# Mutations in a minibinder against a bacterial GNAT family acetyltransferase

Target acetyltransferase: MDMLVNLFSPRIDALGLRAAKALDGSAITIRRAIPPELHILQDWTRAHFSPYWVSEVTVAMAHQPPGCLIATEGGSLLGFACYDATARGFFGPTGVAETQRGRGIGLALLHQTLVAMKSQGHAYAIIGAVGPVDFYAEAVGAMPIPTDSGDIYQGLLRAPAAFKDPGQ

Starting binder: MEGNYVMNEEERRLYELLERLERRAERMLRETSDEERRRYLKFFIFAVKIYKEFIESGMMYGRDEIISLIIKRLAKKLFS

Modelled complex:
């Protein structure tokens, strides 16, 4: 399921206020990742999520400016959000370390990434392969794209069983 | 405040077409009770409003816009 976001929506500014309130008093910084950090992002994403997201992070980080925003605290990476990774105009992948969820980091990453997309001339964002539909609908007024629109995930190549991590 | 973008002729024709389709979709939405058709109409109106704002902004110089393809497919489904 993909969703469409209006980057002209005032809901995006409202999200920014929500995120700022949630992070108030914390040492969390949201900023664009820089190219020397790519290997750190790749290792972190593989450890917390999946090799499919590692591929998309790599694509996003190849853009100038890099299409990946990160949340950090005390030198630790807490989460990330990409844009123009899956395809141009797409938001995602995005993830927050499980132990760091519930602090508003996901809201802040979403807000700052959508602002970055708009600043680069995007009028809308597509959120691909949405898990939490209600979260995006409530946060930014995202609307599900009707199901006959074509699904770029159909026929996705999967790793052969022989390449699975033996220690997992 | 200021900085109204002046549409070229092609953009103005597209904008006027989108306005006609939007008004038609709004009328259809008021007249239909079919839930799936209502879902498609609501989304179509939402997407058209975004595209109109995109045109008004003067930032519509991209090549292939996914939103325009979505609107075309939905219009064909809704109005054919």
């Amino acid at each position: 399921m993909d969703m469409l976001v209006n980057l002209f929506s005032p809901r995006i500014d409202a999200l920014g206020l929500r995120a700022a309130k949630a992070l108030d008093g914390s040492a969390i910084t949201i900023r664009r990742a820089i190219p020397p950090e790519l290997h750190i992002l790749q290792d972190w994403t593989r450890a917390h999520f999946s090799p499919y997201w590692v591929s998309e992070v790599t694509v996003a980080m190849a853009h100038q400016p890099p299409g990946c925003l990160i949340a950090t605290e005390g030198g630790s990476l807490l989460g990330f959000a990409c844009y123009d990774a899956t395809a141009r105009g797409f938001f995602g992948p995005t993830g927050v370390a499980e132990t760091q969820r519930g602090r508003g980091i996901g809201l802040a990453l979403l807000h700052q990434t959508l602002v970055a997309m708009k600043s680069q001339g995007h009028a809308y964002a597509i959120i691909g392969a949405v898990g939490p539909v209600d979260f995006y609908a409530e946060a930014v007024g995202a609307m599900p794209i009707p199901t006959d629109s074509g699904d770029i995930y159909q026929g996705l190549l999967r790793a052969p069983a022989a390449f699975k991590d033996p220690g997992q | 405040m200021e900085g109204n973008y002046v549409m070229n002729e092609e953009e103005r024709r597209l904008y006027e077409l989108l306005e006609r389709l939007e008004r038609r979709a709004e009328r259809m939405l008021r007249e239909t009770s079919d839930e799936e058709r209502r879902r498609y109409l609501k989304f179509f109106i939402f997407a058209v409003k975004i595209y109109k704002e995109f045109i008004e902004s003067g930032m519509m110089y991209g090549r292939d816009e996914i939103i325009s393809l979505i609107i075309k497919r939905l219009a064909k489904k809704l109005f054919s």

All structures and binding effects described here are computed, and none has been measured experimentally.

## Phe46Leu, Ile50Phe and Ile70Val

Mutating the binder's phenylalanine 46 to leucine, isoleucine 50 to phenylalanine and isoleucine 70 to valine is expected to lower affinity sharply. Originally, Phe46 and Ile50 in helix 2 cover the target's strand residues Leu4 and Asn6, while Ile70 in helix 3 meets its Ile145. The variant cannot be placed reliably on the target. Altered bulk may spoil the fit, but no single mutation can be blamed.

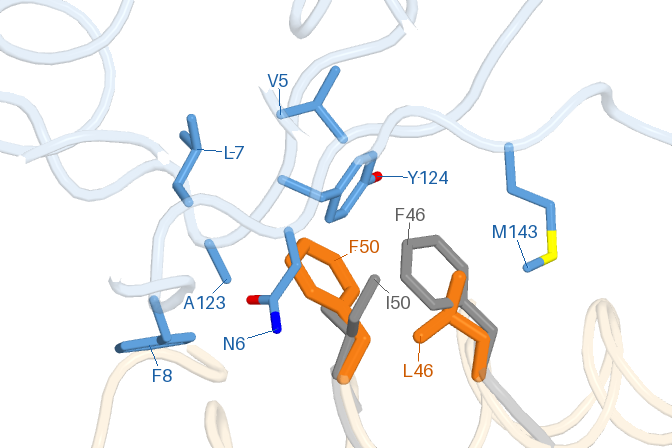
Ile50Phe and Phe46Leu, overlaid on the earlier pose near Asn6, Tyr124 and Met143, with old side chains gray, new ones orange and target residues blue. Each close-up shows one of several predicted models, with close polar atoms joined by dashes; a bond that most other predictions lack is treated as absent in the text.

## Leu17Lys and Ile70Met

Were the binder to take on leucine 17 to lysine and isoleucine 70 to methionine, predicted binding would improve. Position 17, in helix 1, has no lasting target contact in either form. Met70 keeps the contact with target Ile145, where its flexible chain may fit more easily, although the two effects are not separated. Both mutations are carried forward.

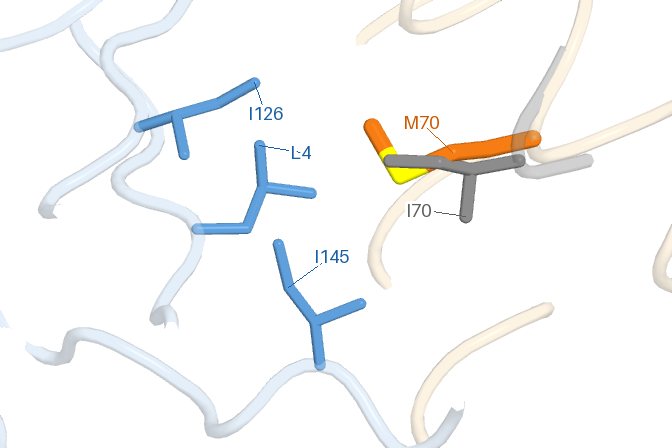
Ile70Met beside target Leu4, Ile126 and Ile145.

## Phe46Tyr and Ile67Val

Against the best design so far, phenylalanine 46 to tyrosine with isoleucine 67 to valine is predicted to give a much poorer binder. Tyr46 still lies against target Leu4 and Met143 and adds hydrogen bonds to the backbone of Leu4, Asn6 and Gly141. Val67, in helix 3, still touches target Tyr124 but loses a backbone hydrogen bond to it. The new bonds may not repay the cost of burying a hydroxyl, or valine may be too small.

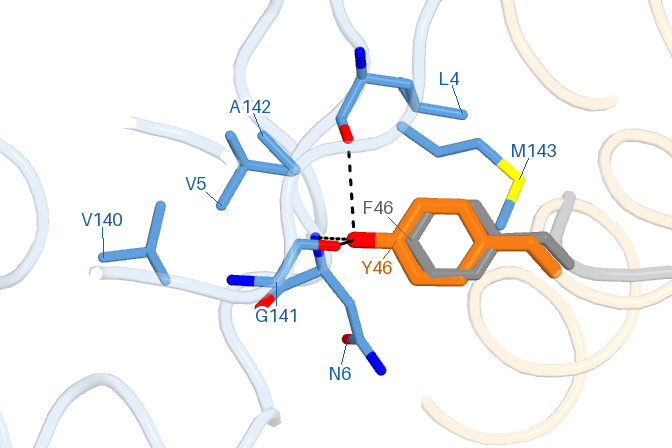
Phe46Tyr among target Leu4, Asn6, Gly141 and Met143.

## Ile50Asn and Ser57Thr

The variant with isoleucine 50 to asparagine and serine 57 to threonine is a far weaker predicted binder. Beforehand, Ile50 nestles among target Leu4, Asn6, Ala123 and Tyr124, and Ser57 touches target Phe8. Afterward, no dependable binding arrangement emerges. A polar amide in that largely nonpolar site is a plausible cause, though threonine may contribute.

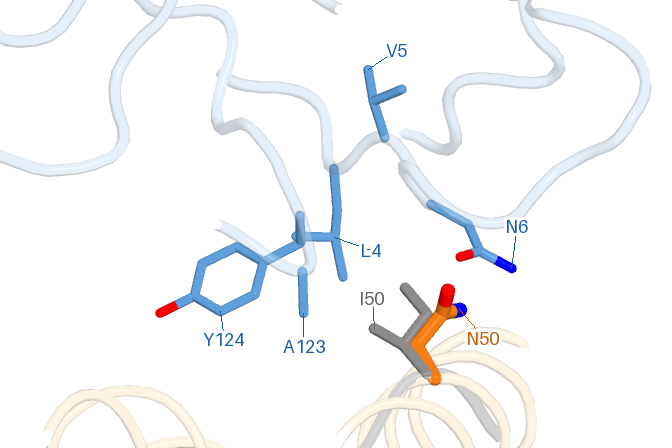
Ile50Asn, overlaid on the earlier pose near target Leu4, Asn6, Ala123 and Tyr124.

## Gly62Leu and Ile67Leu

Changing glycine 62 to leucine and isoleucine 67 to leucine is expected to raise affinity. In the binder's loop between helices 2 and 3, Leu62 reaches target Gly121, which the glycine did not engage. Leu67 preserves both the packing and the backbone hydrogen bond with target Tyr124. The added loop contact may explain the gain, as may the different branching at 67. Both mutations are kept.

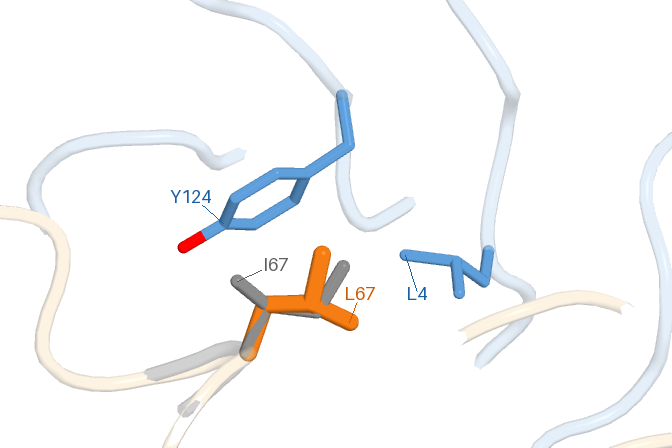
Ile67Leu beside target Leu4 and Tyr124.

## Phe54Ile, Met59Lys and Arg63Gly

With phenylalanine 54 to isoleucine, methionine 59 to lysine and arginine 63 to glycine, the computed result is an improvement in binding. Ile54, in helix 2, touches target Phe8 as well as Ala123. In the loop, Lys59 gives up methionine's contacts with Phe8 and Gly121, while Gly63 gains a backbone hydrogen bond to target Tyr124.

The binder's Tyr61 now settles against target Phe8, Lys118 and Gly121. A smaller residue at 54 and a flexible glycine may together let the loop seat better. All three mutations are carried forward.

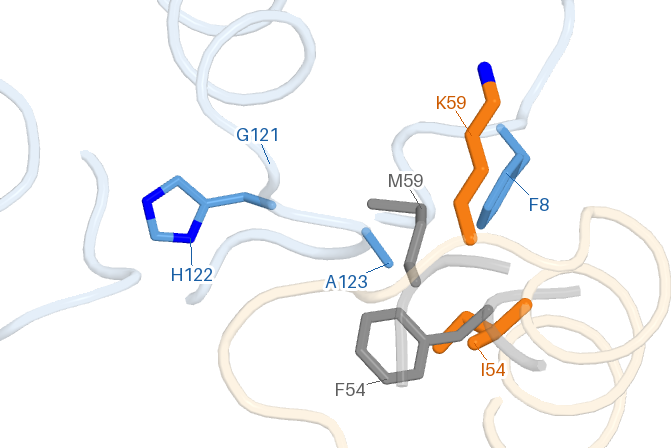
Phe54Ile and Met59Lys near target Phe8, Gly121, His122 and Ala123.

## Ile54Phe and Leu67Ile

Reverting isoleucine 54 to phenylalanine and leucine 67 to isoleucine is predicted to leave a poorer binder. Ile67 still meets target Tyr124, but Phe54 keeps only Ala123, and the binder's Tyr61 leaves target Phe8, Lys118 and Gly121. The bulkier ring may hinder the loop's seating, although the mutation at 67 could share responsibility.

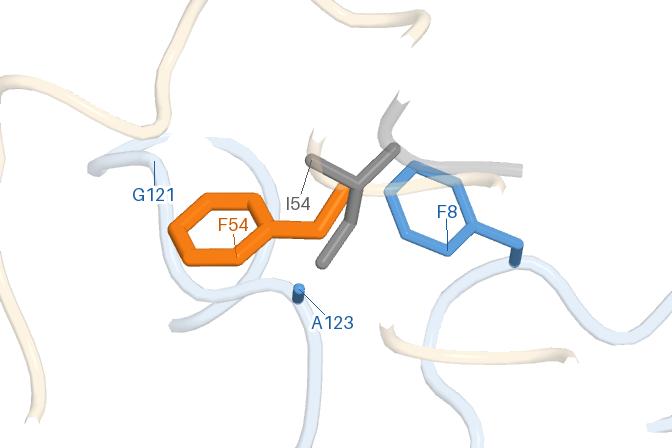
Ile54Phe near target Phe8, Gly121 and Ala123.

## Val6Ile, Met28Lys and Arg37Val

The variant with valine 6 to isoleucine, methionine 28 to lysine and arginine 37 to valine is predicted to bind about as well as the best design so far. These binder positions, in the opening loop, helix 1 and helix 2 respectively, never engage the target consistently. The mutations are not kept.

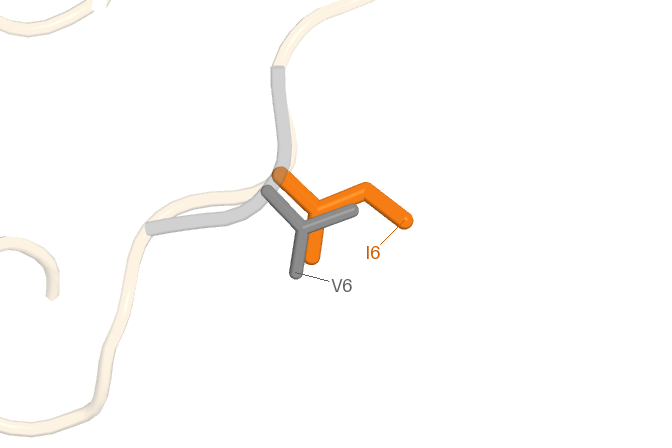
Val6Ile, with no target residue close enough to draw.

## Tyr40Glu and Leu69Gly

Mutating tyrosine 40 to glutamate and leucine 69 to glycine is expected to leave affinity largely intact. Glu40, in helix 2, still rests against target Pro146 but loses tyrosine's hydrogen bond to its backbone. Position 69 stays out of contact. Elsewhere, binder Ile54 and Tyr61 lose target Phe8, while Asp64 and Leu67 gain hydrogen bonds to target Tyr124, perhaps compensating. Neither mutation is adopted.

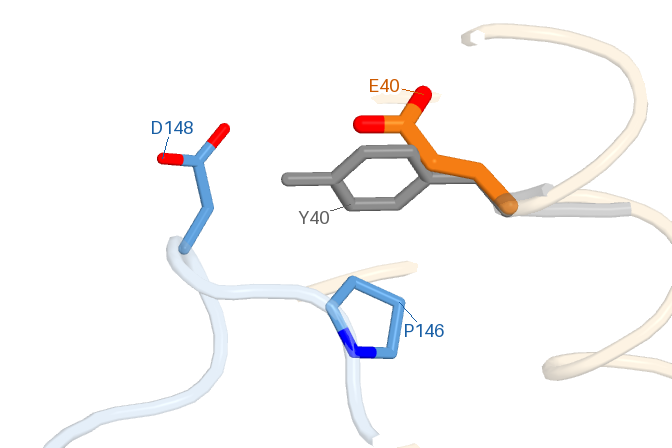
Tyr40Glu beside target Pro146 and Asp148.

## Ile54Phe, Tyr61Val and Gly63Trp

Were the binder to take on isoleucine 54 to phenylalanine, tyrosine 61 to valine and glycine 63 to tryptophan, predicted binding would decline. Val61 retains none of tyrosine's contacts with target Phe8, Lys118 and Gly121 through Ala123, and Trp63 loses the backbone hydrogen bond to Tyr124. The binder shifts, Phe54 misses Phe8, and Leu62 lets go of Gly121 and His122. The loop's release probably contributes, though Phe54 also appeared in an earlier weakened variant.

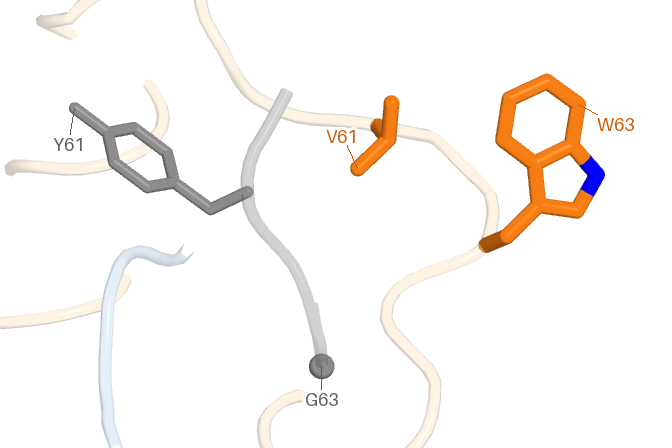
Tyr61Val and Gly63Trp, with the old binder overlaid on the new pose and no target residue close enough to draw.

## Val6Ile and Phe44Leu

Against the best design so far, valine 6 to isoleucine with phenylalanine 44 to leucine leaves predicted binding essentially unchanged. Although position 44 adjoins the binder's interface residue Phe43 in helix 2, neither it nor position 6 holds a target contact before or after. Both mutations are set aside.

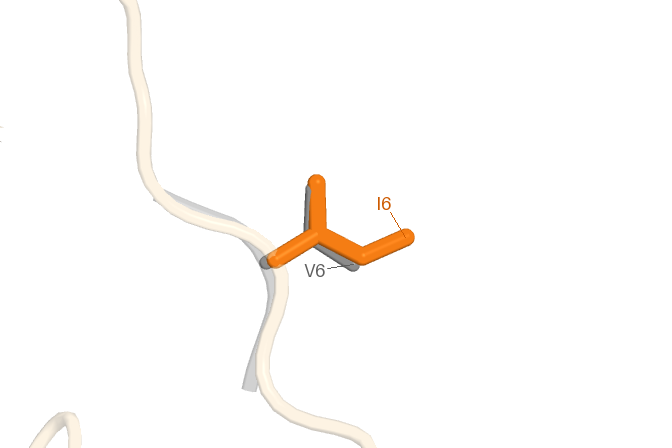
Val6Ile, with no target residue within drawing range.

## Phe46Tyr, Ile54Phe and Leu67Ile

The variant with phenylalanine 46 to tyrosine, isoleucine 54 to phenylalanine and leucine 67 to isoleucine is a weaker predicted binder. Tyr46 again hydrogen bonds to the target backbone at Leu4, Asn6 and Gly141, and Ile67 gains a backbone bond to Tyr124. The pose shifts, however, and binder Tyr61 again loses Phe8, Lys118 and Gly121. The mutations at 54 and 67 are already unfavorable as a pair, so tyrosine need not be harmful here, but its bonds do not rescue them.

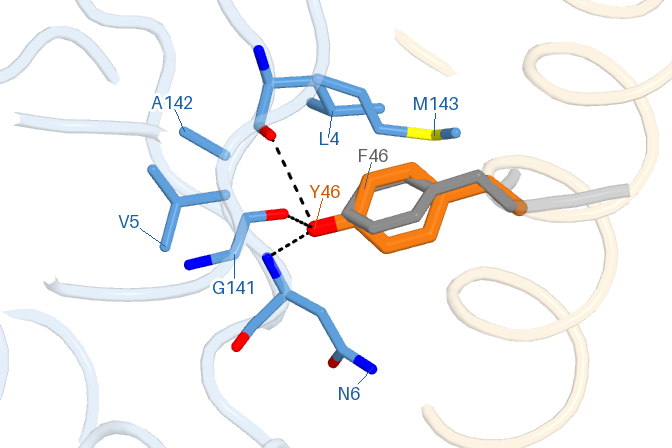
Phe46Tyr near target Leu4, Asn6, Gly141 and Met143.

## Val6Ile and Glu31Arg

Changing valine 6 to isoleucine and glutamate 31 to arginine is expected to preserve affinity. The charge reversal in helix 1 probably matters little because neither binder position settles against the target. The pair is not carried forward.

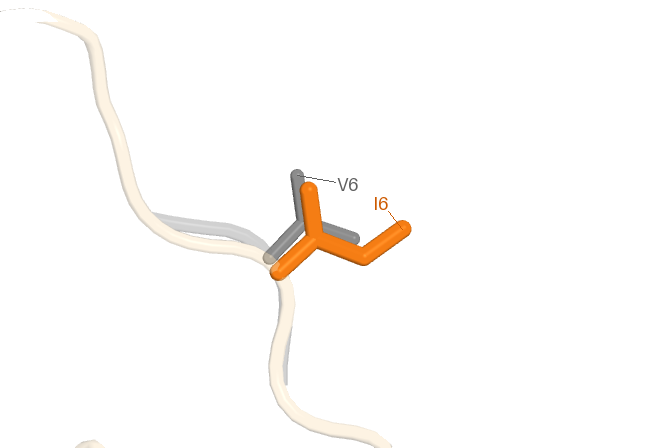
Val6Ile, without any nearby target residue to show.

## Val6Ile and Arg37Val

With valine 6 to isoleucine and arginine 37 to valine, the computed result is no appreciable change in binding. Both binder positions remain outside the interface, as they did when combined with Lys28, and neither mutation is retained.

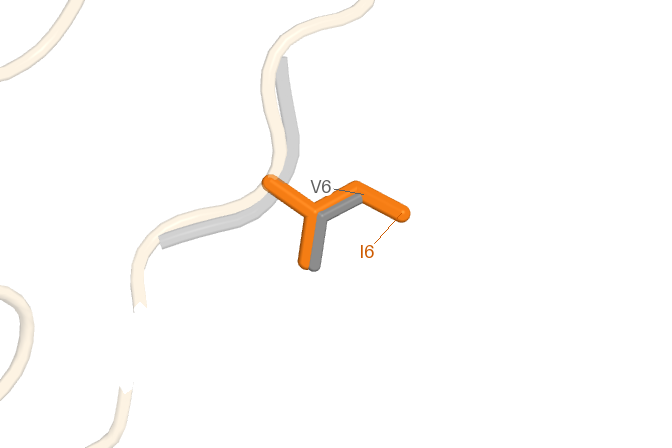
Val6Ile, with the target too distant to draw.

## Ser33Lys and Ser80Gly

Mutating serine 33 to lysine and serine 80 to glycine is predicted to leave the binder about as strong as before. One lies between helices 1 and 2 and the other at the chain's end, and neither makes a persistent target contact. Both serines stay.

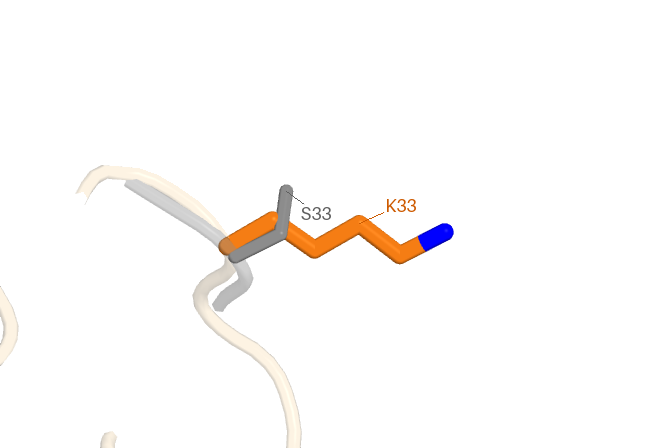
Ser33Lys, with no target residue near enough to show.

## What the target wants from a binder

The best design overall carries Lys17, Ile54, Lys59, Leu62, Gly63, Leu67 and Met70. It is predicted to bind far better than the starting design, and its interface is modelled with confidence.

Final binder: MEGNYVMNEEERRLYEKLERLERRAERMLRETSDEERRRYLKFFIFAVKIYKEIIESGKMYLGDEILSLMIKRLAKKLFS

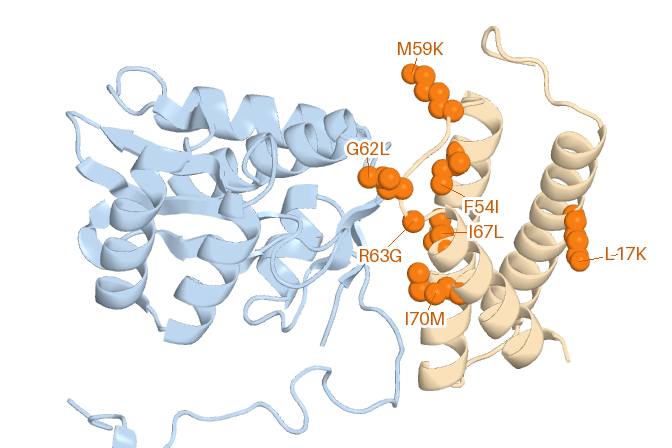
The final complex, with the target pale blue, the binder pale orange and side chains that differ from the start as orange spheres.

The predictions favor a nonpolar face on the binder's helix 2. Aromatic Phe43 and Phe46 cover target Leu4 and Met143, with Phe43 extending to Ile145 and Pro146. Aliphatic Ile50 lies against Leu4, Asn6, Phe8 and Tyr124, and Ile54 against Phe8 and Ala123.

They also favor a close-fitting binder loop: aromatic Tyr61 spread over target Phe8, Lys118 and Gly121 through Ala123, Leu62 packed and backbone-bonded to Gly121, and small Gly63 bonded to Tyr124. Leu67 adds nonpolar packing against that same tyrosine. Met70 arrives with a predicted gain but has no steady contact in the final model.

Although each was tried only in combination, the mutations to avoid on these predictions are phenylalanine or asparagine at binder position 50, phenylalanine at 54, valine or isoleucine at 67, and valine at 61 with tryptophan at 63. Variants with extra hydrogen bonds from Tyr46 show no predicted gain, and neither do those altered only away from the interface.